# Nanobody variants against an HTH luxR-type domain

The target was an HTH luxR-type domain-containing protein from the Terrabacteria group.

Target sequence: MWRLSMKHLTKRELEVCKYLTQGLDNSEIAARLFISRHTVKIYVSSIIEALGAKNRTEAAYILAKRNIM

Starting nanobody, numbered sequentially rather than by an antibody scheme: EVKLVESGGGLVQPGGSLRLSCAASGSISSLLVMGWYRQTPGKQRDLVADITRGGSTDYGDSVKGRFTISRDNTKNTVYLQMNSLKPEDTAVYYCYGIDSEHEPYWGQGTQVTVSS

Computed backbone of the complex, before any changes:
Amino acid sequence: MWRLSMKHLTKRELEVCKYLTQGLDNSEIAARLFISRHTVKIYVSSIIEALGAKNRTEAAYILAKRNIM
Amino acid sequence: EVKLVESGGGLVQPGGSLRLSCAASGSISSLLVMGWYRQTPGKQRDLVADITRGGSTDYGDSVKGRFTISRDNTKNTVYLQMNSLKPEDTAVYYCYGIDSEHEPYWGQGTQVTVSS
Repeated sequence: MWRLSMKHLTKRELEVCKYLTQGLDNSEIAARLFISRHTVKIYVSSIIEALGAKNRTEAAYILAKRNIM
Repeated sequence: EVKLVESGGGLVQPGGSLRLSCAASGSISSLLVMGWYRQTPGKQRDLVADITRGGSTDYGDSVKGRFTISRDNTKNTVYLQMNSLKPEDTAVYYCYGIDSEHEPYWGQGTQVTVSS
């Protein structure tokens, strides 16, 4: 089973995943989605946790490799 | 169940002021972020302002310098002071929060109308 977490990504978190794989920072993502940088930071944290990644860089790599976008 | 309850909306003339309040109630330990989004018909909800537990703020570009967000953590309440209101500020304003489990919550919305 490739998922180790019971937490599911929200619709907004999935939109953030797209921009993570494109290398955008939190401010750039916030501008694209019309949400705050604080909200982006929280969503990135949720994505890292859901993927079991060590950090943002690994999360972006996992997303790009799995074609989860 | 967590509920966000907005108050303070209404009708105001251009150049006027309003103060919105939003209180969180229910079995919630703490909200990491509280704030306000607004929506006009046919458009998505856009950030107005939010504030972290530690007091860090973020504002939408169109409201910077006119709106001020503040927070009372002991009451789980956020306030939005809206000054120098313009017709373009007319929208439904939704209280918004994210809890420590990263779950989002929305209020039911309060109408703000800026018209002469």

Every structure and binding outcome described here was computed rather than measured.

## T57A, D58N and E101D

In the binder's CDR2, Thr57 grazed target Arg37 and His38, while Asp58 lay against Ser36 and held Arg37 through a salt bridge and a hydrogen bond to its backbone. In CDR3, Glu101 made a backbone hydrogen bond with target Lys7.

After these swaps, the binder was predicted to bind more loosely, and the starting design remained the reference. No reliable pose emerged. Neutralizing Asp58 may have cost the salt bridge, though the effects were inseparable.

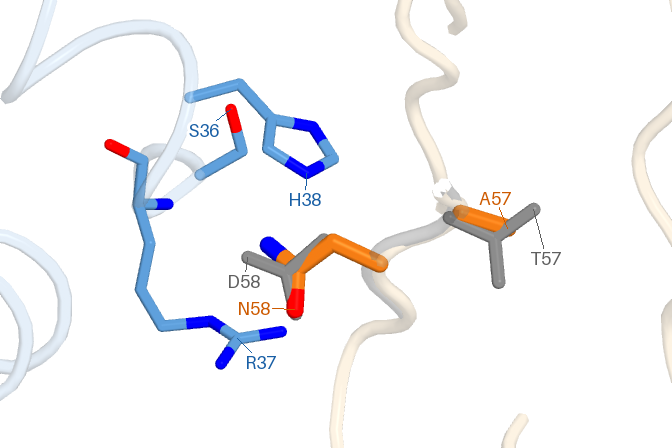
D58N and T57A overlaid on the reference pose near Ser36, Arg37 and His38, with old side chains gray, new ones orange and target residues blue. Only one of the repeated predictions is pictured each time, with dashes for its possible hydrogen bonds; the text goes by what most predictions agree on, which may be fewer bonds.

## L32V and D50Q

Binder Leu32 in CDR1 rested on target Ile42, and Asp50 in CDR2 hydrogen-bonded to target Ser36 and His38.

For this pair, predicted binding was lower, and neither swap was kept. The pose was uncertain. Valine might have fallen short of Ile42, or the longer, neutral glutamine might have misplaced the hydrogen bonds.

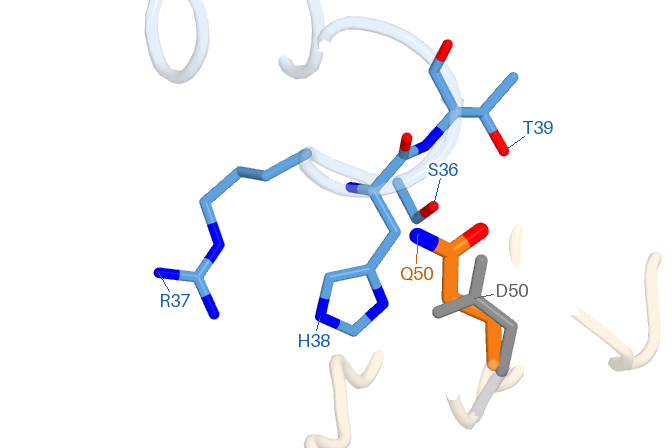
D50Q overlaid on the reference pose beside target Ser36, Arg37, His38 and Thr39.

## D50S and D58G

These swaps replaced the CDR2 aspartates that bonded to target Ser36 and His38 (Asp50) and Arg37 (Asp58).

Together they decreased the binder's predicted affinity and were dropped. The variant could not be placed with confidence, but serine and glycine plausibly lacked the reach and charge to maintain those bonds.

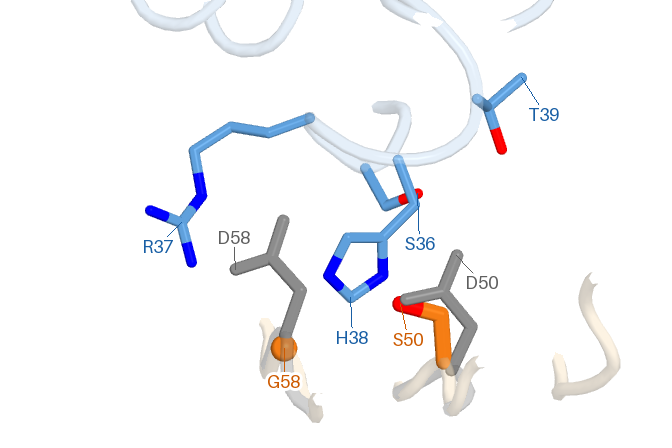
D58G and D50S superimposed on the reference pose by target residues Ser36 to Thr39.

## H102R

Binder His102 in CDR3 leaned on target Ile42 and hydrogen-bonded to Ser46.

After H102R, the binder was expected to bind about as before, and the reference stood. Arginine's contacts were unresolved, leaving the apparent tolerance unexplained.

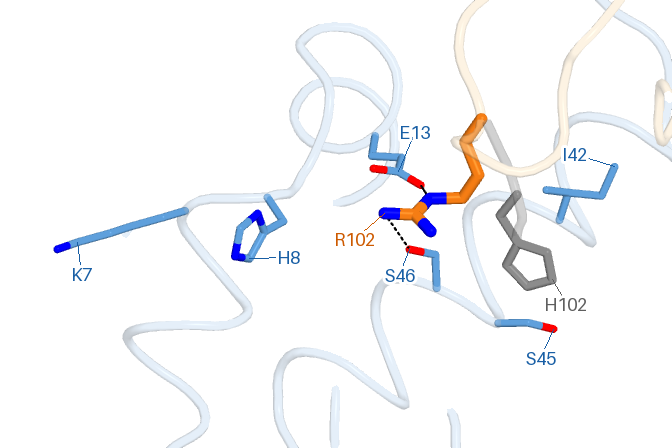
H102R with nearby target residues, including Glu13, Ile42 and Ser46.

## S100G and P104E

Neither Ser100 nor Pro104, both in CDR3, touched the target consistently.

For this variant, predicted binding was higher, and it became the reference. Gly100 still made no lasting contact, but Glu104 lay against target Tyr43 and hydrogen-bonded to it. Glutamate's reach and carboxylate probably helped, although altered loop flexibility from either swap could also have contributed.

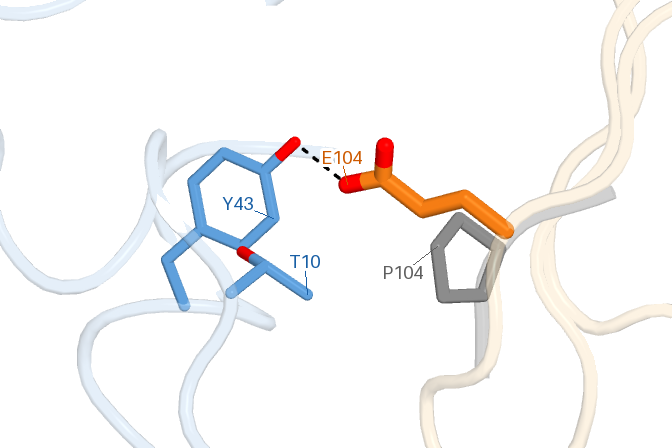
P104E with target Thr10 and Tyr43.

## V33T and D58Q

Binder Val33 in CDR1 only brushed target His38 and Ile42, while Asp58 still paired with Arg37.

The swaps sharply decreased predicted affinity and were discarded. Without a dependable pose, both a lost salt bridge and a new hydroxyl near the nonpolar Ile42 remained possible causes.

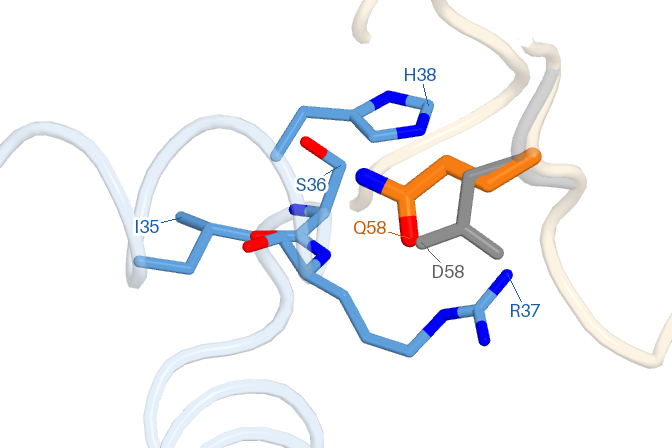
D58Q overlaid on the reference pose near target Ile35, Ser36, Arg37 and His38.

## D58L, I98L and H102K

Binder Asp58 bridged to target Arg37, Ile98 in CDR3 sat against Thr39 and Ile42, and His102 contacted Ile42 and Ser46.

After these swaps, the binder was predicted to bind tighter, and all three entered the reference. Leu58 traded polar bonds for packing against target Arg37 and His38. Leu98 extended the isoleucine's contacts to Tyr43, and Lys102 lay along Glu13, Ile42 and Tyr43.

Elsewhere in the binder, Glu104 gained a salt bridge to target Arg12, framework Tyr37 hydrogen-bonded to the Ser36 backbone, and Asp50 packed against His38, while Leu47 left Ile35. Broader coverage of the target helix around Tyr43 may explain the gain, but no swap could be credited alone. Evidently the Arg37 salt bridge was dispensable in this combination.

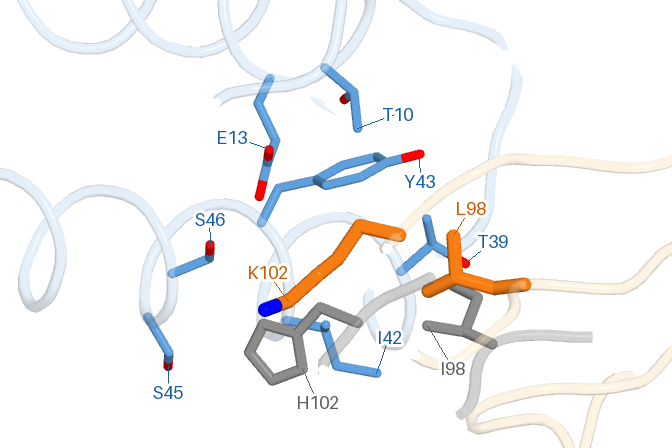
H102K and I98L among target residues including Glu13, Thr39, Ile42 and Tyr43.

## V33I and E104S

Binder Val33 skimmed target His38, Thr39 and Ile42. Glu104 packed against Arg12 and Tyr43, forming a salt bridge with the former and a hydrogen bond with the latter.

For this pair, predicted binding was much lower, so the reference was unchanged. No trustworthy pose resulted. Serine could not supply the salt bridge, and isoleucine may have crowded the interface.

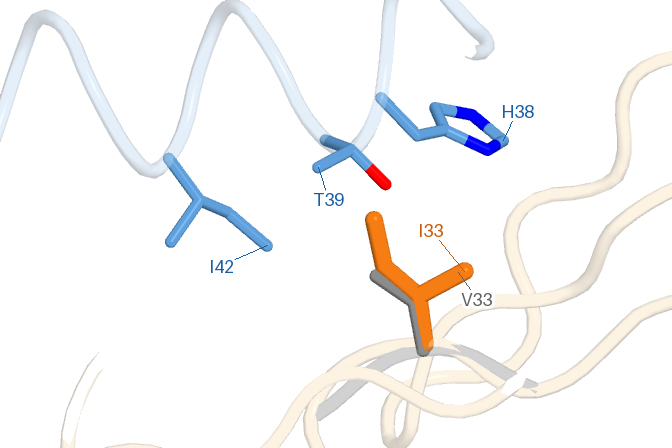
V33I superimposed on the reference pose beside target His38, Thr39 and Ile42.

## E101S

Binder Glu101 now made only a glancing contact with target Thr10.

This swap increased predicted affinity and was carried forward. Ser101 was equally peripheral, and binder Glu104 lost its hydrogen bond to target Tyr43, so the contacts did not explain the improvement.

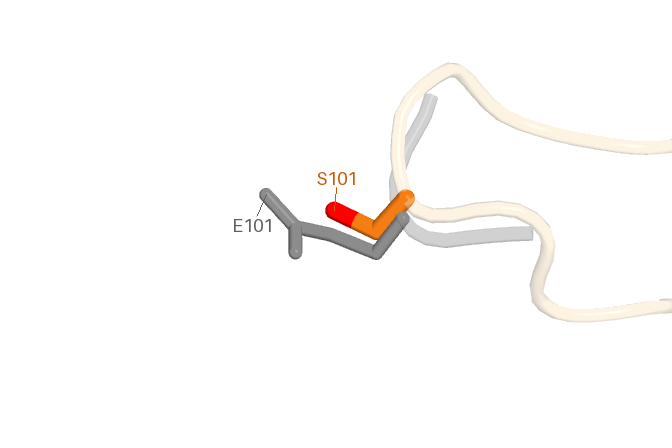
E101S, with no target residue close enough to be drawn.

## L98V

Binder Leu98 nestled against target Thr39, Ile42 and Tyr43.

After L98V, the binder was expected to bind far more loosely, and leucine stayed. Val98 reached only Ile42. Binder Ser56 lost its hydrogen bond to target His38, and Lys102 its backbone hydrogen bond with Tyr43. New contacts from Lys102 to Ser46 and a restored bond from Glu104 to Tyr43 apparently did not compensate. Valine was probably too short to fill the site.

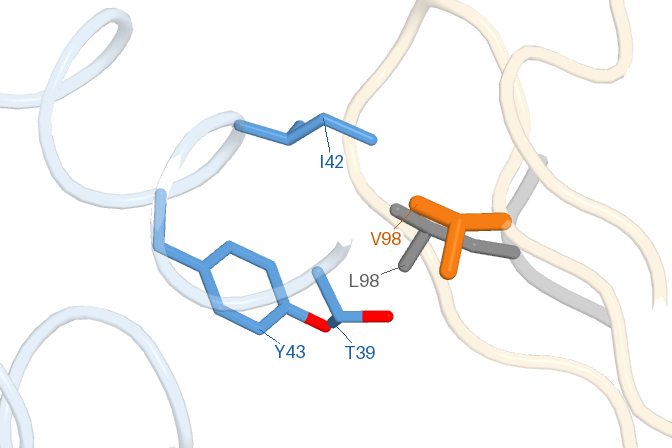
L98V facing target Thr39, Ile42 and Tyr43.

## L58N, L98I and E104L

Binder Leu58 covered target Arg37 and His38, Leu98 spanned Thr39, Ile42 and Tyr43, and Glu104 paired with Arg12 while touching Tyr43.

For this combination, predicted binding was much lower, and it was set aside. The pose was unreliable. Leu104 could not form the salt bridge, and Ile98 had not reached Tyr43 in earlier designs, so several losses may have accumulated.

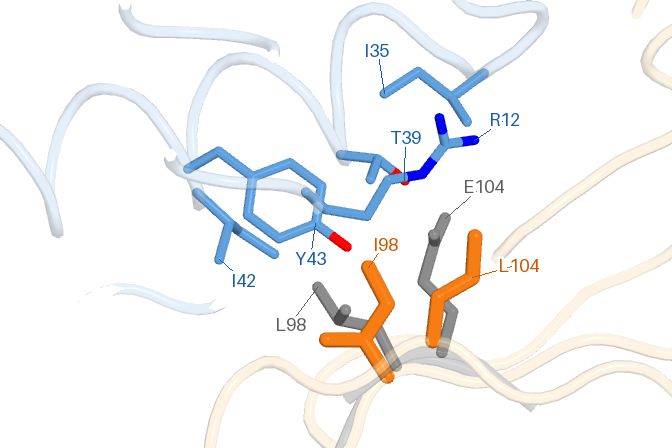
E104L and L98I near target Arg12, Thr39, Ile42 and Tyr43.

## L98W

Binder Leu98 again occupied the patch formed by target Thr39, Ile42 and Tyr43.

Tryptophan here greatly decreased predicted affinity and was not retained. No convincing pose was found, but its rigid double ring was plausibly too bulky for the space.

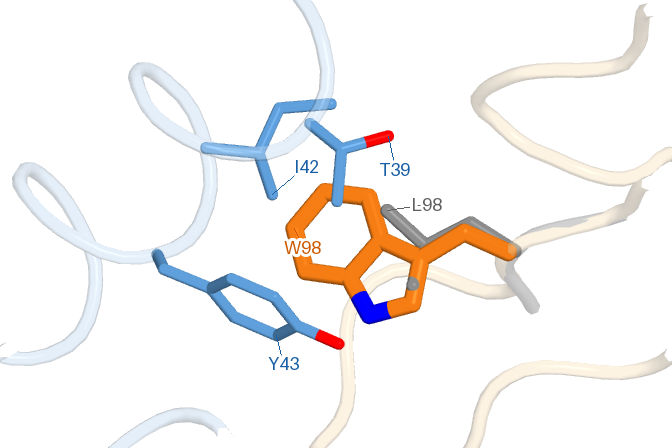
L98W overlaid on the reference pose against target Thr39, Ile42 and Tyr43.

## L58D and E104S

Binder Leu58 rested on target Arg37 and His38, and Glu104 engaged Arg12 and Tyr43.

After these swaps, the binder was predicted to bind much more loosely, and the reference held. Asp58 recovered its original contacts with target Ser36 and Arg37, including the salt bridge. Ser104, however, lost Arg12 and scarcely reached Tyr43. Binder Lys102 also lost Tyr43, and Asp50 stopped packing against His38. Regaining the Arg37 bridge apparently could not offset these losses.

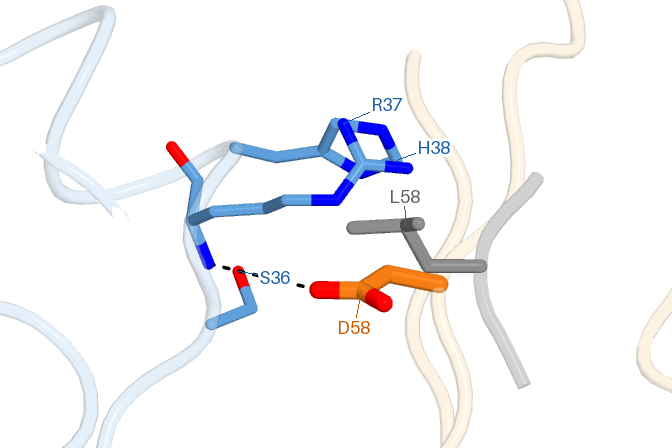
L58D beside target Ser36, Arg37 and His38.

## V33A and K102D

Binder Val33 lightly touched target His38, Thr39 and Ile42. Lys102 lay across Ile42 and Tyr43, with a backbone hydrogen bond involving Tyr43.

For this pair, predicted binding was far lower, and both swaps were dropped. The pose remained in doubt. Aspartate lacked lysine's long aliphatic stem and may have been repelled by target Glu13, while alanine could have left a gap.

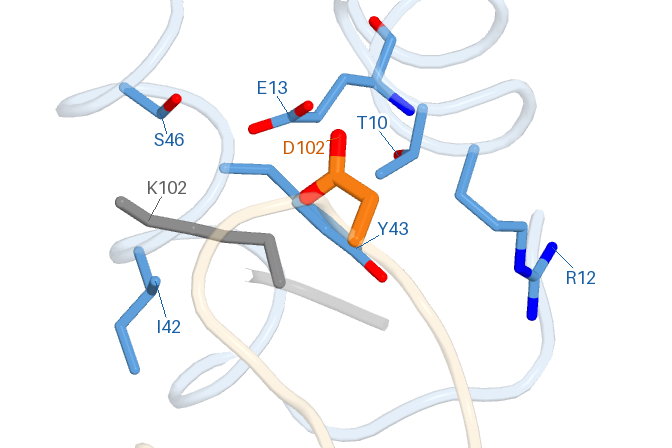
K102D superimposed on the reference pose near target Glu13, Ile42, Tyr43 and Ser46.

## L98F

Binder Leu98 still contacted target Thr39, Ile42 and Tyr43.

Phenylalanine strongly decreased predicted affinity, so leucine remained. Although the pose was unresolved, this result, alongside valine and tryptophan, suggested that size and shape mattered beyond hydrophobicity.

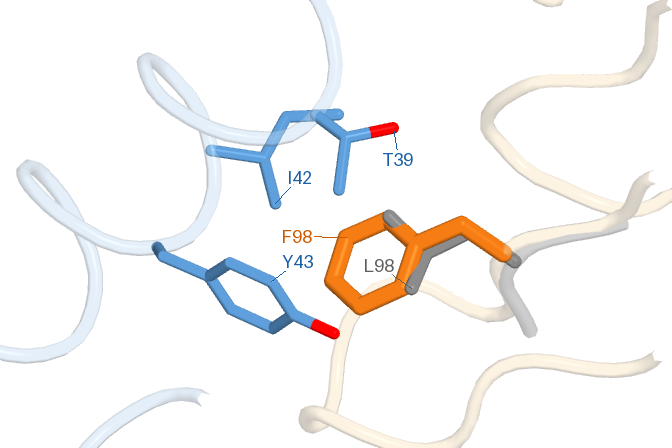
L98F overlaid on the reference pose at target Thr39, Ile42 and Tyr43.

## L32Y, L58F and E104S

Binder Leu32 touched target Ile42, Leu58 touched Arg37 and His38, and Glu104 held Arg12 and Tyr43.

After these swaps, the binder was expected to bind far more loosely, and none was kept. There was no dependable pose. The aromatic rings may have crowded their sites, though serine's inability to pair with Arg12 might also account for the decline.

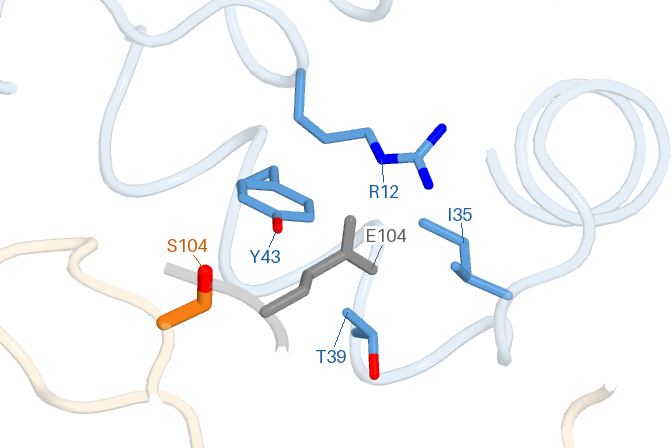
E104S with target Arg12, Ile35, Thr39 and Tyr43.

## T52L and L58E

In CDR2, Thr52 sat against target His38, and Leu58 against Arg37 and His38.

For this pair, predicted binding was lower, leaving the reference in place. Leu52 kept the His38 contact. Glu58 packed against Ser36 and Arg37, formed a salt bridge with Arg37, and hydrogen-bonded to the Arg37 and His38 backbone.

In CDR3, Lys102 gained target Ser46 and Glu104 bonded to Tyr43 again. However, Tyr96 lost its hydrogen bond to Thr39, Leu98 lost its Thr39 packing, and Lys102 lost its backbone bond with Tyr43. The CDR2 changes may have shifted the binder at CDR3's expense.

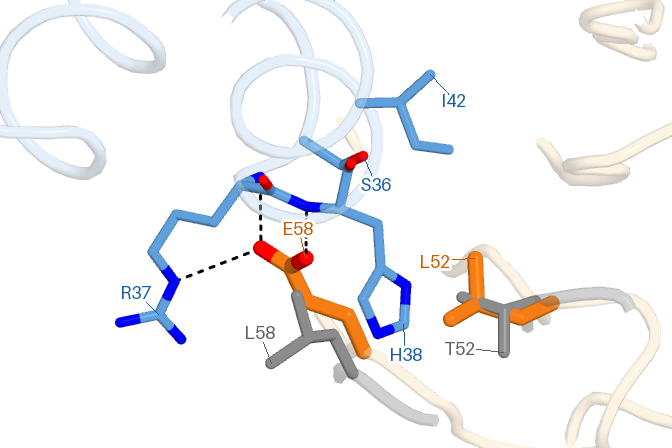
L58E and T52L near target Ser36, Arg37, His38 and Ile42.

## The final design and the target's preferences

The best design was the reference established by E101S, carrying D58L, I98L, S100G, E101S, H102K and P104E. It was predicted to bind far better than the starting nanobody, with a moderately confident interface.

Final sequence: EVKLVESGGGLVQPGGSLRLSCAASGSISSLLVMGWYRQTPGKQRDLVADITRGGSTLYGDSVKGRFTISRDNTKNTVYLQMNSLKPEDTAVYYCYGLDGSKEEYWGQGTQVTVSS

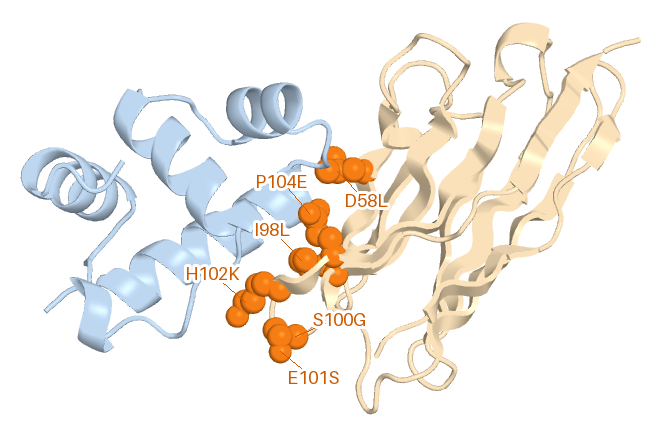
The final complex, with the target pale blue, the binder pale orange and side chains that differ from the start as orange spheres.

The predictions favored close coverage of the helical patch at target Thr39, Ile42 and Tyr43. Leucine at binder position 98 had the clearest support, with Leu32 against Ile42, Tyr96 hydrogen-bonding to Thr39, and a long Lys102 across Ile42 and Tyr43. Glutamate at 104 suited target Arg12 and Tyr43, although it was never tested alone.

Around target Ser36 to His38, the favored design combined hydrogen bonds from binder Asp50 and Ser56 with packing from Thr52 and Leu58. Framework Tyr37, Gln44 and Leu47 covered the target's Phe34 to Ser36 loop. At the binder's periphery, serine was preferred to glutamate at 101.

The predictions argued against valine or aromatic rings at binder position 98. Less directly, since these swaps came in groups, they discouraged replacing Leu32, Val33, Asp50 or Glu104, placing aspartate at 102, or pursuing a salt bridge to target Arg37 at the cost of CDR3's contacts.